# Reading an Antibody Interface on a Rieske Protein

## The Site and the Starting Design

Some protein surfaces ask a binder to do two different jobs at once. The site described here had a greasy side, made of aliphatic and aromatic side chains, and close beside it a positively charged arginine on a cysteine-rich loop. A binder had to cover the first without burying unpaired charge, and satisfy the second without giving up its hold on the first. The loops also exposed backbone groups that could be hydrogen bonded.

The target was the Rieske (2Fe-2S) protein from Candidatus Bathyarchaeota archaeon, possibly a single domain of it. Proteins of this family hold an iron-sulfur cluster with cysteine and histidine side chains.

Target sequence: MPSIDEADLKDGTMKMVNVSGKDILLARIGNEVFGVSNICPCRGCDLSKGKLEGYIVSCPCHDWKFDVRTGVYLKTNKKVLTIYRCKIENGKIHIEIF

The binder was an antibody Fv, a heavy-chain and a light-chain variable domain. Residues are numbered sequentially along each chain.

Starting design: VH: QVQLQESGPGLVKPSETLSLTCTVSGGSISDVYEYWGWIRQPPGKGLEWIGSINILGLADYNPSLKSRVTISVDTSKNQFSLKMNSMTAADTAVYYCAREGLRRLNGGRPEYTFVIDYWGQGTLVTVSS VL: QSALTQPPSVSGAPGQRVAISCTGSSALIGADSRIHWYQQLPRTAPKLLIYGRRNRPSGVPDRFSGSQSGTSASLVITGLQPEDEADYFCQSFDSSTMSDVFGTGTKVTVL

A model of the two together, with the target as the first chain:
């Protein structure tokens, strides 16, 4: 199971990581870490260059908003981003890749 | 293999609305990373992108045409459509439907681009003189 | 709107090298842009020829190559063949308008 150091992801921030050939956006809110696809459906924009407010990431291109807990696009309530389960254990953030 | 087929009238009167449909076969309109769009080409001239839409219903349009163009998608029929209002002789062209898909580029850093990888055969629309 | 400019025509004898330029603003042809090329044989729909500056799809001969430097992109055909007589279009994406932009097109004539 791929992992990164917990210290590399601060509370309230997000970061793109490439693991197992996948671009994954990691978002941390308190002691929770969420992983979603980093590539926005709005012409492939990089979600890590957007804005994280609570559980909501905003894409920098069309201001599309997604809930990182569910992968749901807020305008339609349809799940559009792939979810990658994450857990914090022993100072590491572990990322499930299927 | 994905195939695209335009359908609709070949003749439109001035000031009226063009309505075209593109039927997709050999694949489905189901991936959020695919855009379905329209390109036109006046006889003997170059290509002009009209617009595109994804399955979430979000569309982008050529700014010069945006005020009179609507593109829509119907996933249940595996079709998408073009409506263009207020047609004039300048709108006489071959109209292509097309798919724009995401491709990963080779390199050290993951990079992506959208590229038009499937085109319909085109349909001539003449605005009557 | 931003434009991509190509020469209207180029010509060459069989076996020769021809080059087609595509020029535009830095918003369309810059360090972050990705230029694509399409071949349109007479009375047919365009087909993808080169994507992402220099990538060739399966089935495209290696005599076709693409490059990009500064605010210019180039399509080069080496070993020109009679079947290469066609119209060629470059294309970029304008992120400020979220629009695809085609070049003006170049007719290649094989002498």
């Amino acid at each position: 199971m791929p992992s990164i150091d917990e210290a590399d992801l601060k509370d309230g921030t997000m970061k793109m990581v490439n693991v197992s050939g996948k671009d994954i956006l990691l978002a941390r809110i308190g002691n929770e870490v969420f992983g979603v696809s980093n590539i926005c459906p709005c012409r492939g924009c990089d979600l890590s260059k957007g804005k994280l407010e609570g559980y909501i990431v905003s894409c920098p291109c069309h201001d599309w908003k997604f809930d990182v807990r569910t992968g749901v696009y807020l305008k339609t309530n349809k799940k559009v981003l792939t979810i990658y389960r994450c857990k914090i254990e022993n100072g590491k953030i572990h990322i499930e890749i299927f | 293999q994905v195939q695209l087929q335009e359908s609709g009238p070949g003749l439109v009167k001035p000031s009226e609305t063009l309505s075209l449909t593109c039927t997709v076969s050999g694949g489905s309109i189901s991936d959020v990373y695919e855009y379905w769009g329209w390109i036109r080409q006046p006889p003997g001239k170059g290509l002009e992108w009209i617009g595109s839409i994804n399955i979430l219903g979000l569309a982008d349009y050529n700014p010069s045409l945006k005020s009179r163009v609507t593109i829509s998608v119907d996933t249940s029929k595996n079709q998408f459509s073009l409506k263009m209002n207020s047609m004039t002789a300048a709108d006489t062209a071959v109209y292509y439907c097309a798919r724009e898909g995401l491709r990963r580029l080779n390199g050290g850093r993951p990079e992506y681009t959208f590229v038009i990888d499937y085109w319909g055969q085109g349909t001539l629309v003449t605005v009557s003189s | 709107q931003s434009a991509l400019t190509q020469p209207p025509s180029v010509s060459g004898a069989p076996g020769q090298r021809v080059a087609i330029s595509c020029t535009g603003s830095s918003a369309l042809i810059g360090a972050d842009s990705r230029i694509h090329w399409y071949q349109q044989l007479p009375r047919t729909a365009p087909k993808l020829l080169i994507y992402g500056r220099r990538n060739r799809p399966s089935g495209v001969p290696d005599r076709f190559s693409g490059s990009q430097s500064g605010t210019s992109a180039s399509l080069v055909i080496t070993g020109l063949q009679p079947e290469d007589e066609a119209d060629y279009f470059c294309q970029s994406f304008d992120s400020s308008t979220m629009s695809d932009v085609f070049g003006t097109g170049t007719k290649v004539t094989v002498l």

In the starting design, heavy-chain Tyr33 lay on target Ile39, Cys40 and Pro41 and hydrogen bonded to the backbone of Ile39. Heavy-chain Leu56 and Leu58 covered target Trp64 and Tyr73. Target Arg43 was ringed by binder residues, among them heavy-chain Glu100 and light-chain Asp100, which both formed salt bridges with it. Nothing here was measured at the bench: the structures and the effects of every replacement are computed predictions.

## The Outer CDR-H3 Loop and Light-Chain Position 93

The first variant combined two replacements, heavy-chain Pro110→Asn and light-chain Phe93→Asp. Pro110, in CDR-H3, had rested against target Asp23, while Phe93, in CDR-L3, had lain on target Arg43. If both replacements are made, the binder is predicted to bind the target about equally well, so the working design stayed as it was. In the model, Asn110 leaned on target Met16 instead, and Asp93 made no lasting contact, even with a positive charge nearby. Arg43 still had other acidic partners, which may be why losing the phenyl ring cost so little.

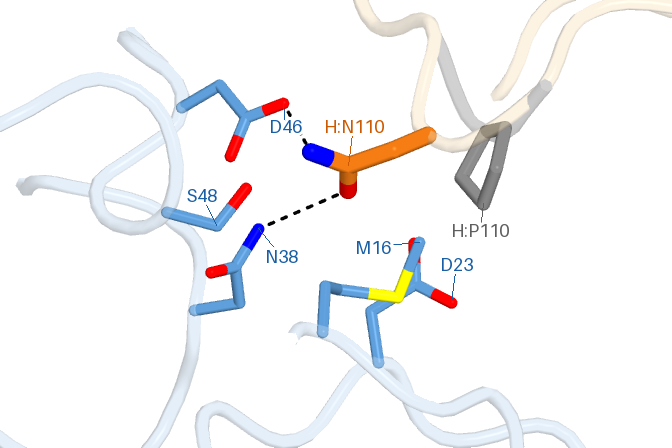
Heavy-chain Pro110→Asn, with the old side chain in gray, the new one in orange and target residues including Met16 and Asp23 in blue; the old binder is laid onto the new pose. Each close-up shows one of several predicted models, with close polar atoms joined by dashes; only those that persist from model to model count as bonds in the text.

## The Ile39–Pro41 Loop and the Trp64 Face

The next variant changed two heavy-chain residues, Tyr33→Glu in CDR-H1 and Leu56→His in CDR-H2. Tyr33 made the contacts with the Ile39–Pro41 loop described above, and Leu56 packed against target Trp64, Tyr73 and Val80. Between this variant and the working design, the variant was predicted to bind far more weakly, and it was set aside. The model gave no dependable placement for either new side chain, so there were no new contacts to interpret. Glutamate would bring a negative charge to a largely nonpolar patch, which plausibly hurt, but the pair does not show how much each replacement contributed.

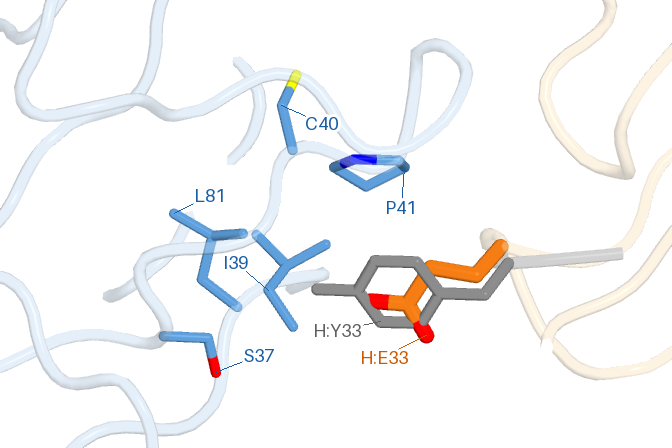
Heavy-chain Tyr33→Glu near target Ile39, Cys40 and Pro41, with the variant laid onto the earlier design's pose.

## Polar Partners of Arg43

Attention then moved to the arginine, with heavy-chain Ser52→Asp and light-chain Asp100→Glu made together. Ser52 had hydrogen bonded to target Arg43, and Asp100 had formed a salt bridge with it. Carrying both replacements, the binder is probably a far weaker one than the working design, which was kept. Both new residues are acidic, so attraction to the arginine might have been expected to survive. The model placed neither reliably, and the contacts do not explain the loss. Nor can it be assigned to one chain or the other.

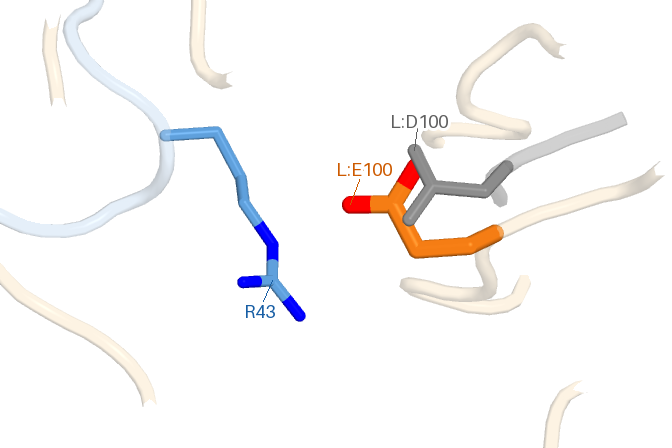
Light-chain Asp100→Glu beside target Arg43.

Heavy-chain Asp60→Glu was a gentler test, adding length while keeping the negative charge. Asp60, in CDR-H2, had only grazed target Arg43. Carrying Glu60, the binder was predicted to form an interaction with the target that matches that of the working design, which therefore did not change. Glu60 now brushed target His62, and the neighboring heavy-chain Leu56 picked up packing on target Pro41. A side chain that made so little contact, before or after, probably had little influence on binding.

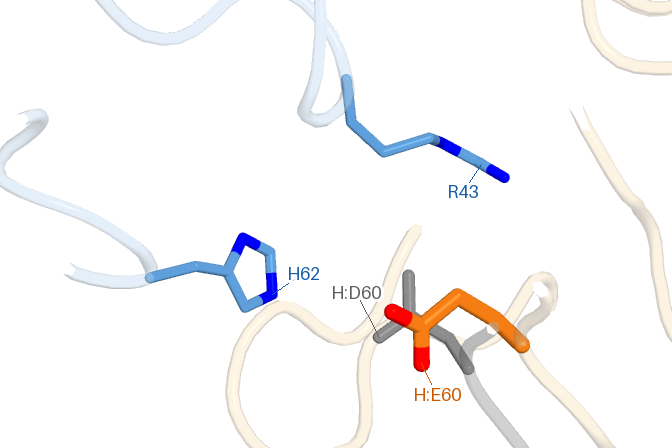
Heavy-chain Asp60→Glu, with target Arg43 and His62.

## Tyr33 and Leu56 Once More

Another pair returned to the same two heavy-chain positions, this time with Tyr33→Phe and Leu56→Pro. The old contacts were those already described: Tyr33 on the Ile39–Pro41 loop, with its hydrogen bond to the Ile39 backbone, and Leu56 on Trp64, Tyr73 and Val80. Predicted binding after the two replacements was greatly reduced, and the working design stood. Again the model offered no trustworthy position for either residue. Phenylalanine keeps the ring but lacks the hydroxyl, so it could not have made tyrosine's hydrogen bond; proline is a smaller, stiffer replacement for leucine. Either change could have done harm, and the pair cannot separate them.

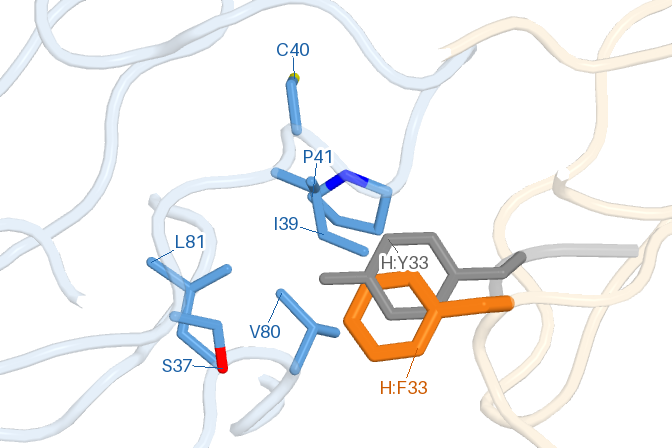
Heavy-chain Tyr33→Phe, with target Ile39, Cys40 and Pro41 among the residues drawn.

## Light-Chain Position 93 and the Trp64 Face

Light-chain Phe93→Gln was then tried alone. Phe93 was still lying on target Arg43, as in the starting design. If this replacement is made, the binder is expected to bind the target about equally well, so Phe93 remained in the working design. Gln93 made only a glancing contact with Arg43. Together with the earlier aspartate variant, this suggests that the phenyl ring itself contributed little here.

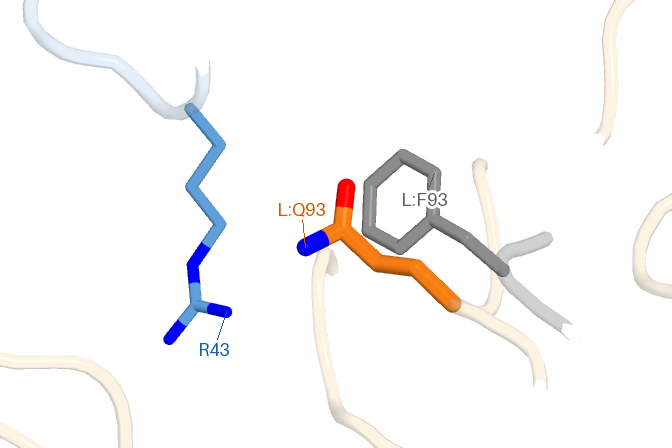
Light-chain Phe93→Gln beside target Arg43.

The same light-chain position changed again, now as Phe93→Tyr, alongside heavy-chain Leu58→Tyr in CDR-H2. Leu58 had packed on target Trp64 and Tyr73, and Phe93 on target Arg43. Set against the working design, this variant was predicted to bind more tightly, and both replacements were carried forward. Tyr58 stayed on Trp64 but left Tyr73, while Tyr93 kept its place on Arg43. Elsewhere, heavy-chain Tyr35 and Ser52 lost contacts with Arg43, and heavy-chain Arg109 came close to target Lys49, a pairing of like charges. The contact list therefore does not account for the gain. An aromatic ring facing Trp64 is one plausible contributor, but the two tyrosines were never tested apart.

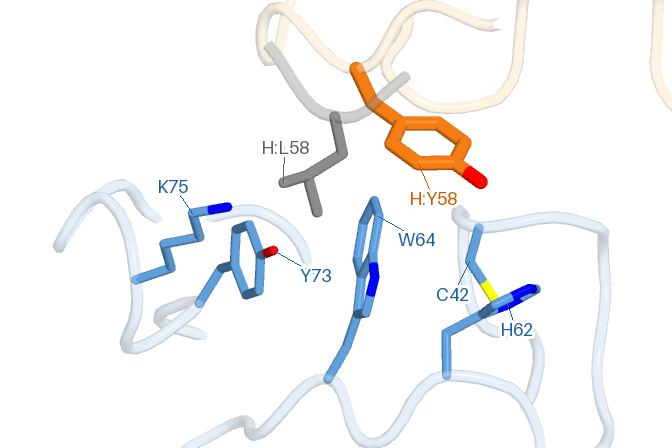
Heavy-chain Leu58→Tyr, with target Trp64, Tyr73 and His62 among the residues drawn.

## Tyr33 on Its Own

With those two tyrosines in place, heavy-chain Tyr33→Lys was made as a single replacement. Tyr33 was packing on target Ile39 and Pro41 and hydrogen bonding to the Ile39 backbone. Carrying Lys33, the binder is probably a much weaker one than the working design, and the tyrosine was retained. Lys33 still touched Ile39, but its contact with Pro41 and the backbone hydrogen bond were gone. Heavy-chain Leu56 also came away from Trp64, and heavy-chain Arg104 lost a salt bridge with target Asp23. New polar contacts to Arg43, from heavy-chain Ser52 and Asp60, did not make up the difference. A flexible, charged chain is probably a poor substitute for an aromatic ring on this nonpolar loop.

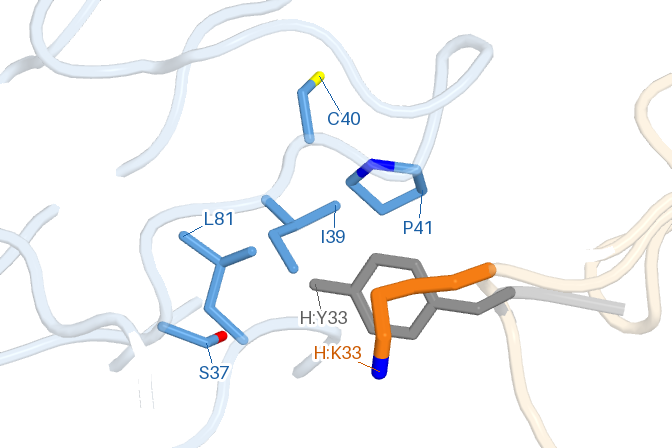
Heavy-chain Tyr33→Lys, with target Ile39, Cys40 and Pro41 among the residues drawn.

Heavy-chain Tyr33→Met removed the charge from the question. The tyrosine's contacts at the start were the same as before the lysine variant. Carrying Met33, the binder was predicted to form an interaction with the target far weaker than that of the working design, so Tyr33 stayed. No reliable pose emerged, and the new contacts cannot be read. Methionine is nonpolar but has neither ring nor hydroxyl, which suggests that greasiness alone was not enough.

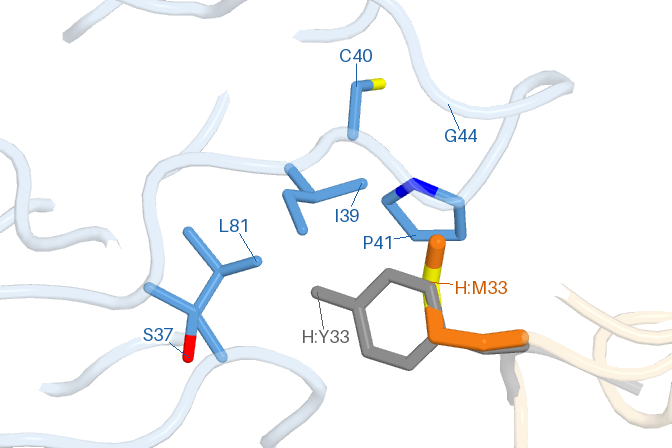
Heavy-chain Tyr33→Met, with target Ile39, Cys40 and Pro41 among the residues drawn.

## The His62 Corner

Light-chain Met98→Asp altered CDR-L3 where Met98 packed against target His62. Predicted binding to the target after this replacement was improved, tentatively, and Asp98 joined the working design. Asp98 still packed on His62 and now hydrogen bonded to it as well. The closeness of heavy-chain Arg109 to target Lys49 also disappeared. Because this was a single replacement, the predicted gain belongs to it, and the likeliest reason is that a polar, acidic side chain suits histidine better than methionine does.

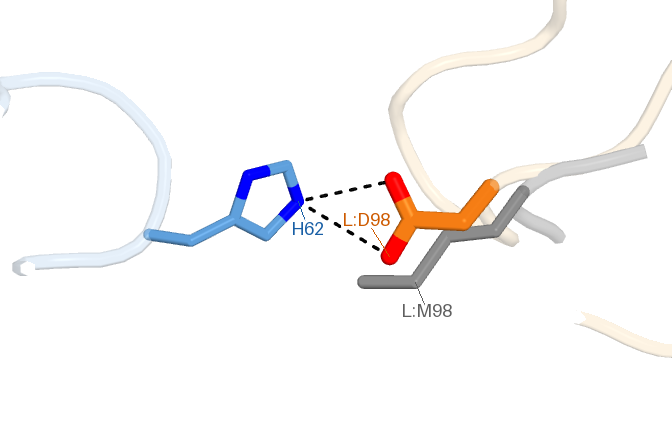
Light-chain Met98→Asp beside target His62.

## Leu56 Against the Trp64 Face

Heavy-chain Leu56→Tyr then tested the leucine by itself. Leu56 was packing on target Trp64, Tyr73 and Val80. If this replacement is made, the binder is predicted to bind the target far worse, and Leu56 was kept. Tyr56 held on to Val80, reached target Lys78 and hydrogen bonded to the backbone of target Lys79, but it abandoned Trp64 and Tyr73. Polar contacts to Arg43 from heavy-chain Ser52 and Asp60 appeared too, without rescuing the prediction. The bulkier tyrosine probably did not fit where leucine had.

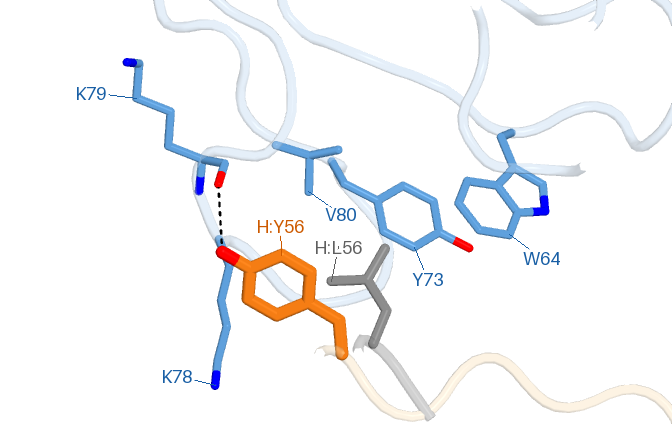
Heavy-chain Leu56→Tyr, with target Trp64, Tyr73, Lys78, Lys79 and Val80.

## Two Light-Chain Positions Together

The next variant joined light-chain Tyr93→His and Asp98→Tyr. Tyr93 had packed on target Arg43, and Asp98 had both packed on and hydrogen bonded to target His62. In comparison with the working design, the variant was predicted to bind more weakly, and neither replacement was kept. His93 remained on Arg43, and Tyr98 remained against His62 but without the hydrogen bond. Heavy-chain Tyr58 gained one to His62, and heavy-chain Ser52 gained one to Arg43. Losing the aspartate's polar contact may have mattered most, although the pair leaves that unproven.

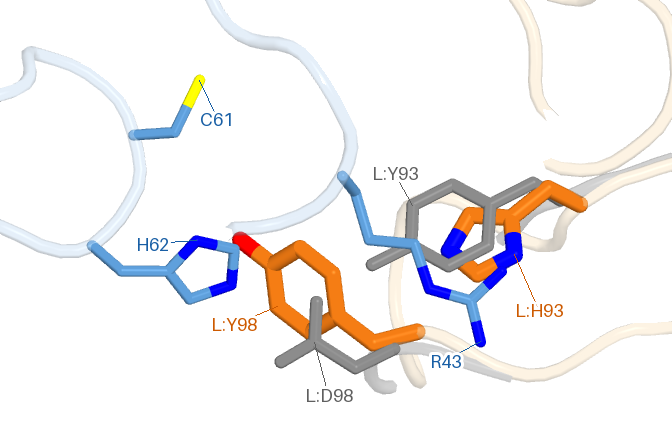
Light-chain Tyr93→His and Asp98→Tyr, with target Arg43, Cys61 and His62.

## The Heavy Chain Around Arg43

Heavy-chain Tyr35→Glu placed an acid in CDR-H1 near the arginine. Tyr35 had packed on target Arg43 and hydrogen bonded to the backbone of target Pro41. Carrying Glu35, the binder is probably a far weaker one than the working design, which kept its tyrosine. Glu35 did form a salt bridge with Arg43, but the hydrogen bond to Pro41 was lost and the whole pose shifted. The new charge pair apparently could not repay what the tyrosine had provided.

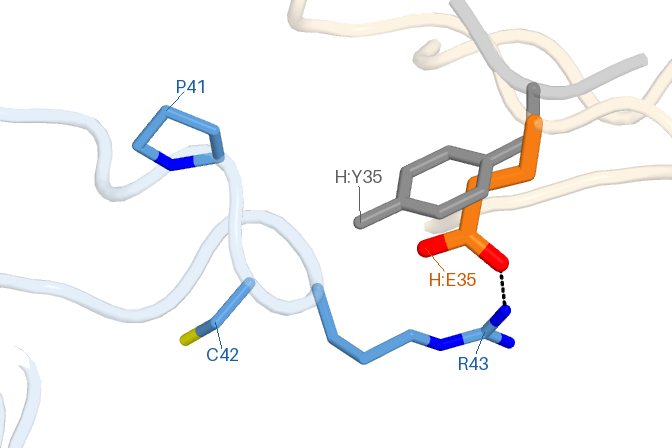
Heavy-chain Tyr35→Glu, with target Pro41, Cys42 and Arg43.

Heavy-chain Phe114→Asn changed the far end of CDR-H3, where Phe114 packed on the same arginine. Carrying Asn114, the binder was predicted to form a stronger interaction with the target than the working design did, and the replacement was carried forward. Asn114 still packed on Arg43, while heavy-chain Ser52 now hydrogen bonded to that arginine and heavy-chain Asp60 formed a salt bridge with it. A smaller, polar side chain may have left Arg43 freer to meet these partners. Those same contacts had also appeared in much weaker variants, so they cannot be the whole story.

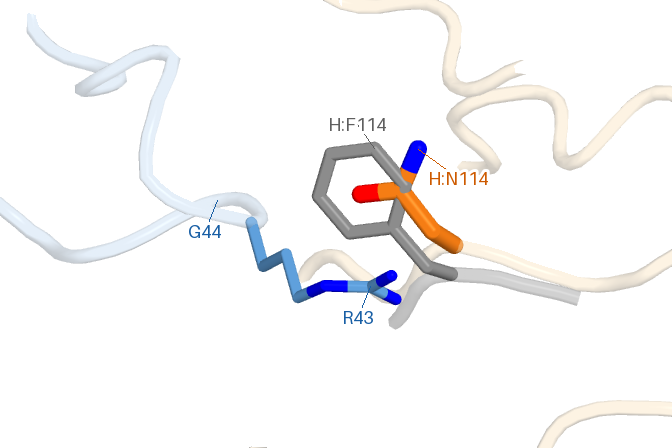
Heavy-chain Phe114→Asn, with target Arg43 and Gly44.

Heavy-chain Tyr33→Trp kept an aromatic ring at the loop-facing position. Tyr33 was packing on target Ile39, Cys40 and Pro41 and hydrogen bonding to the Ile39 backbone. Predicted binding after this replacement was strongly reduced, and Tyr33 stayed. Trp33 packed on the same three residues, but the hydrogen bond was absent. Heavy-chain Tyr112 also lost its contacts with target Asp23, and heavy-chain Pro110 its packing on target Met16. The larger ring probably disturbed the fit even where it still touched the loop.

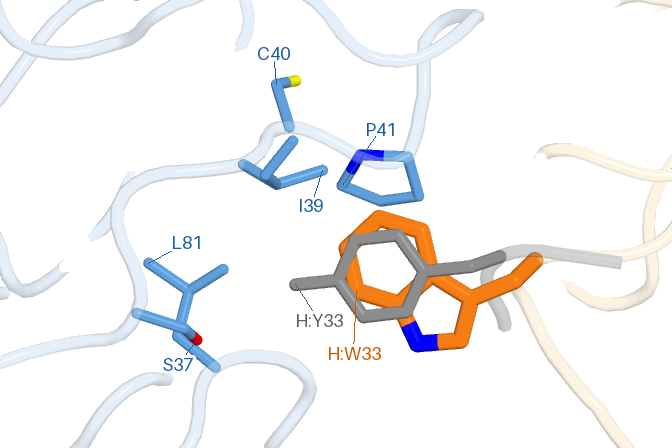
Heavy-chain Tyr33→Trp, with target Ile39, Cys40 and Pro41 among the residues drawn.

## The Finished Design

The best design overall was the working design carrying heavy-chain Leu58→Tyr and Phe114→Asn with light-chain Phe93→Tyr and Met98→Asp. It was predicted to bind far better than the starting design.

Final design: VH: QVQLQESGPGLVKPSETLSLTCTVSGGSISDVYEYWGWIRQPPGKGLEWIGSINILGYADYNPSLKSRVTISVDTSKNQFSLKMNSMTAADTAVYYCAREGLRRLNGGRPEYTNVIDYWGQGTLVTVSS VL: QSALTQPPSVSGAPGQRVAISCTGSSALIGADSRIHWYQQLPRTAPKLLIYGRRNRPSGVPDRFSGSQSGTSASLVITGLQPEDEADYFCQSYDSSTDSDVFGTGTKVTVL

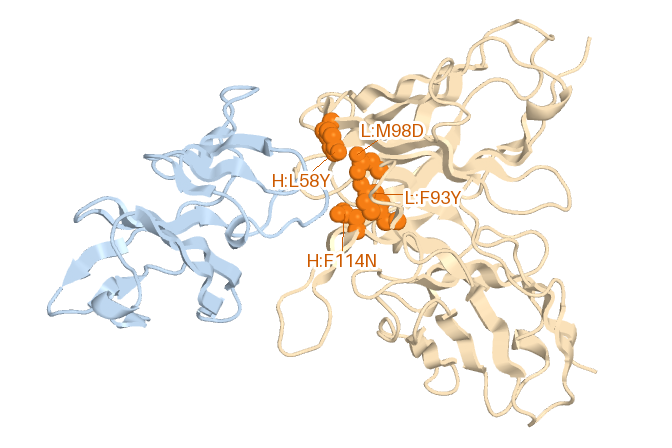
The whole final complex, with the target in pale blue, the binder in pale orange and the side chains that differ from the start as orange spheres.

## What This Target Wants From a Binder

The predictions favored, above all, a tyrosine at heavy-chain position 33. Lysine, methionine and tryptophan each failed there alone, and glutamate and phenylalanine failed in pairs. The position seems to need a ring of the right size together with a hydroxyl that can reach the Ile39 backbone; packing alone did not suffice.

Heavy-chain position 56 favored leucine against target Trp64, Tyr73 and Val80. Tyrosine was clearly unfavorable, and histidine and proline appeared only in failed pairs. At neighboring position 58, tyrosine on Trp64 looked promising, though it arrived together with the light-chain change at 93.

Target Arg43 rewarded a balanced set of partners more than simply added acid. Heavy-chain Tyr35 was worth keeping for its backbone hydrogen bond to Pro41, and asparagine suited position 114 better than phenylalanine. Swapping Ser52 and light-chain Asp100 together was costly for reasons that remain unclear, so both are best left alone. Heavy-chain Asp60 tolerated glutamate. Light-chain position 93 was forgiving of glutamine, and of aspartate in a pair.

At target His62, light-chain Asp98 was favored over methionine, and probably over tyrosine. The changes to avoid are charge on the Ile39–Pro41 loop, bulk at position 56, and any new contact with Arg43 bought by giving up an established tyrosine.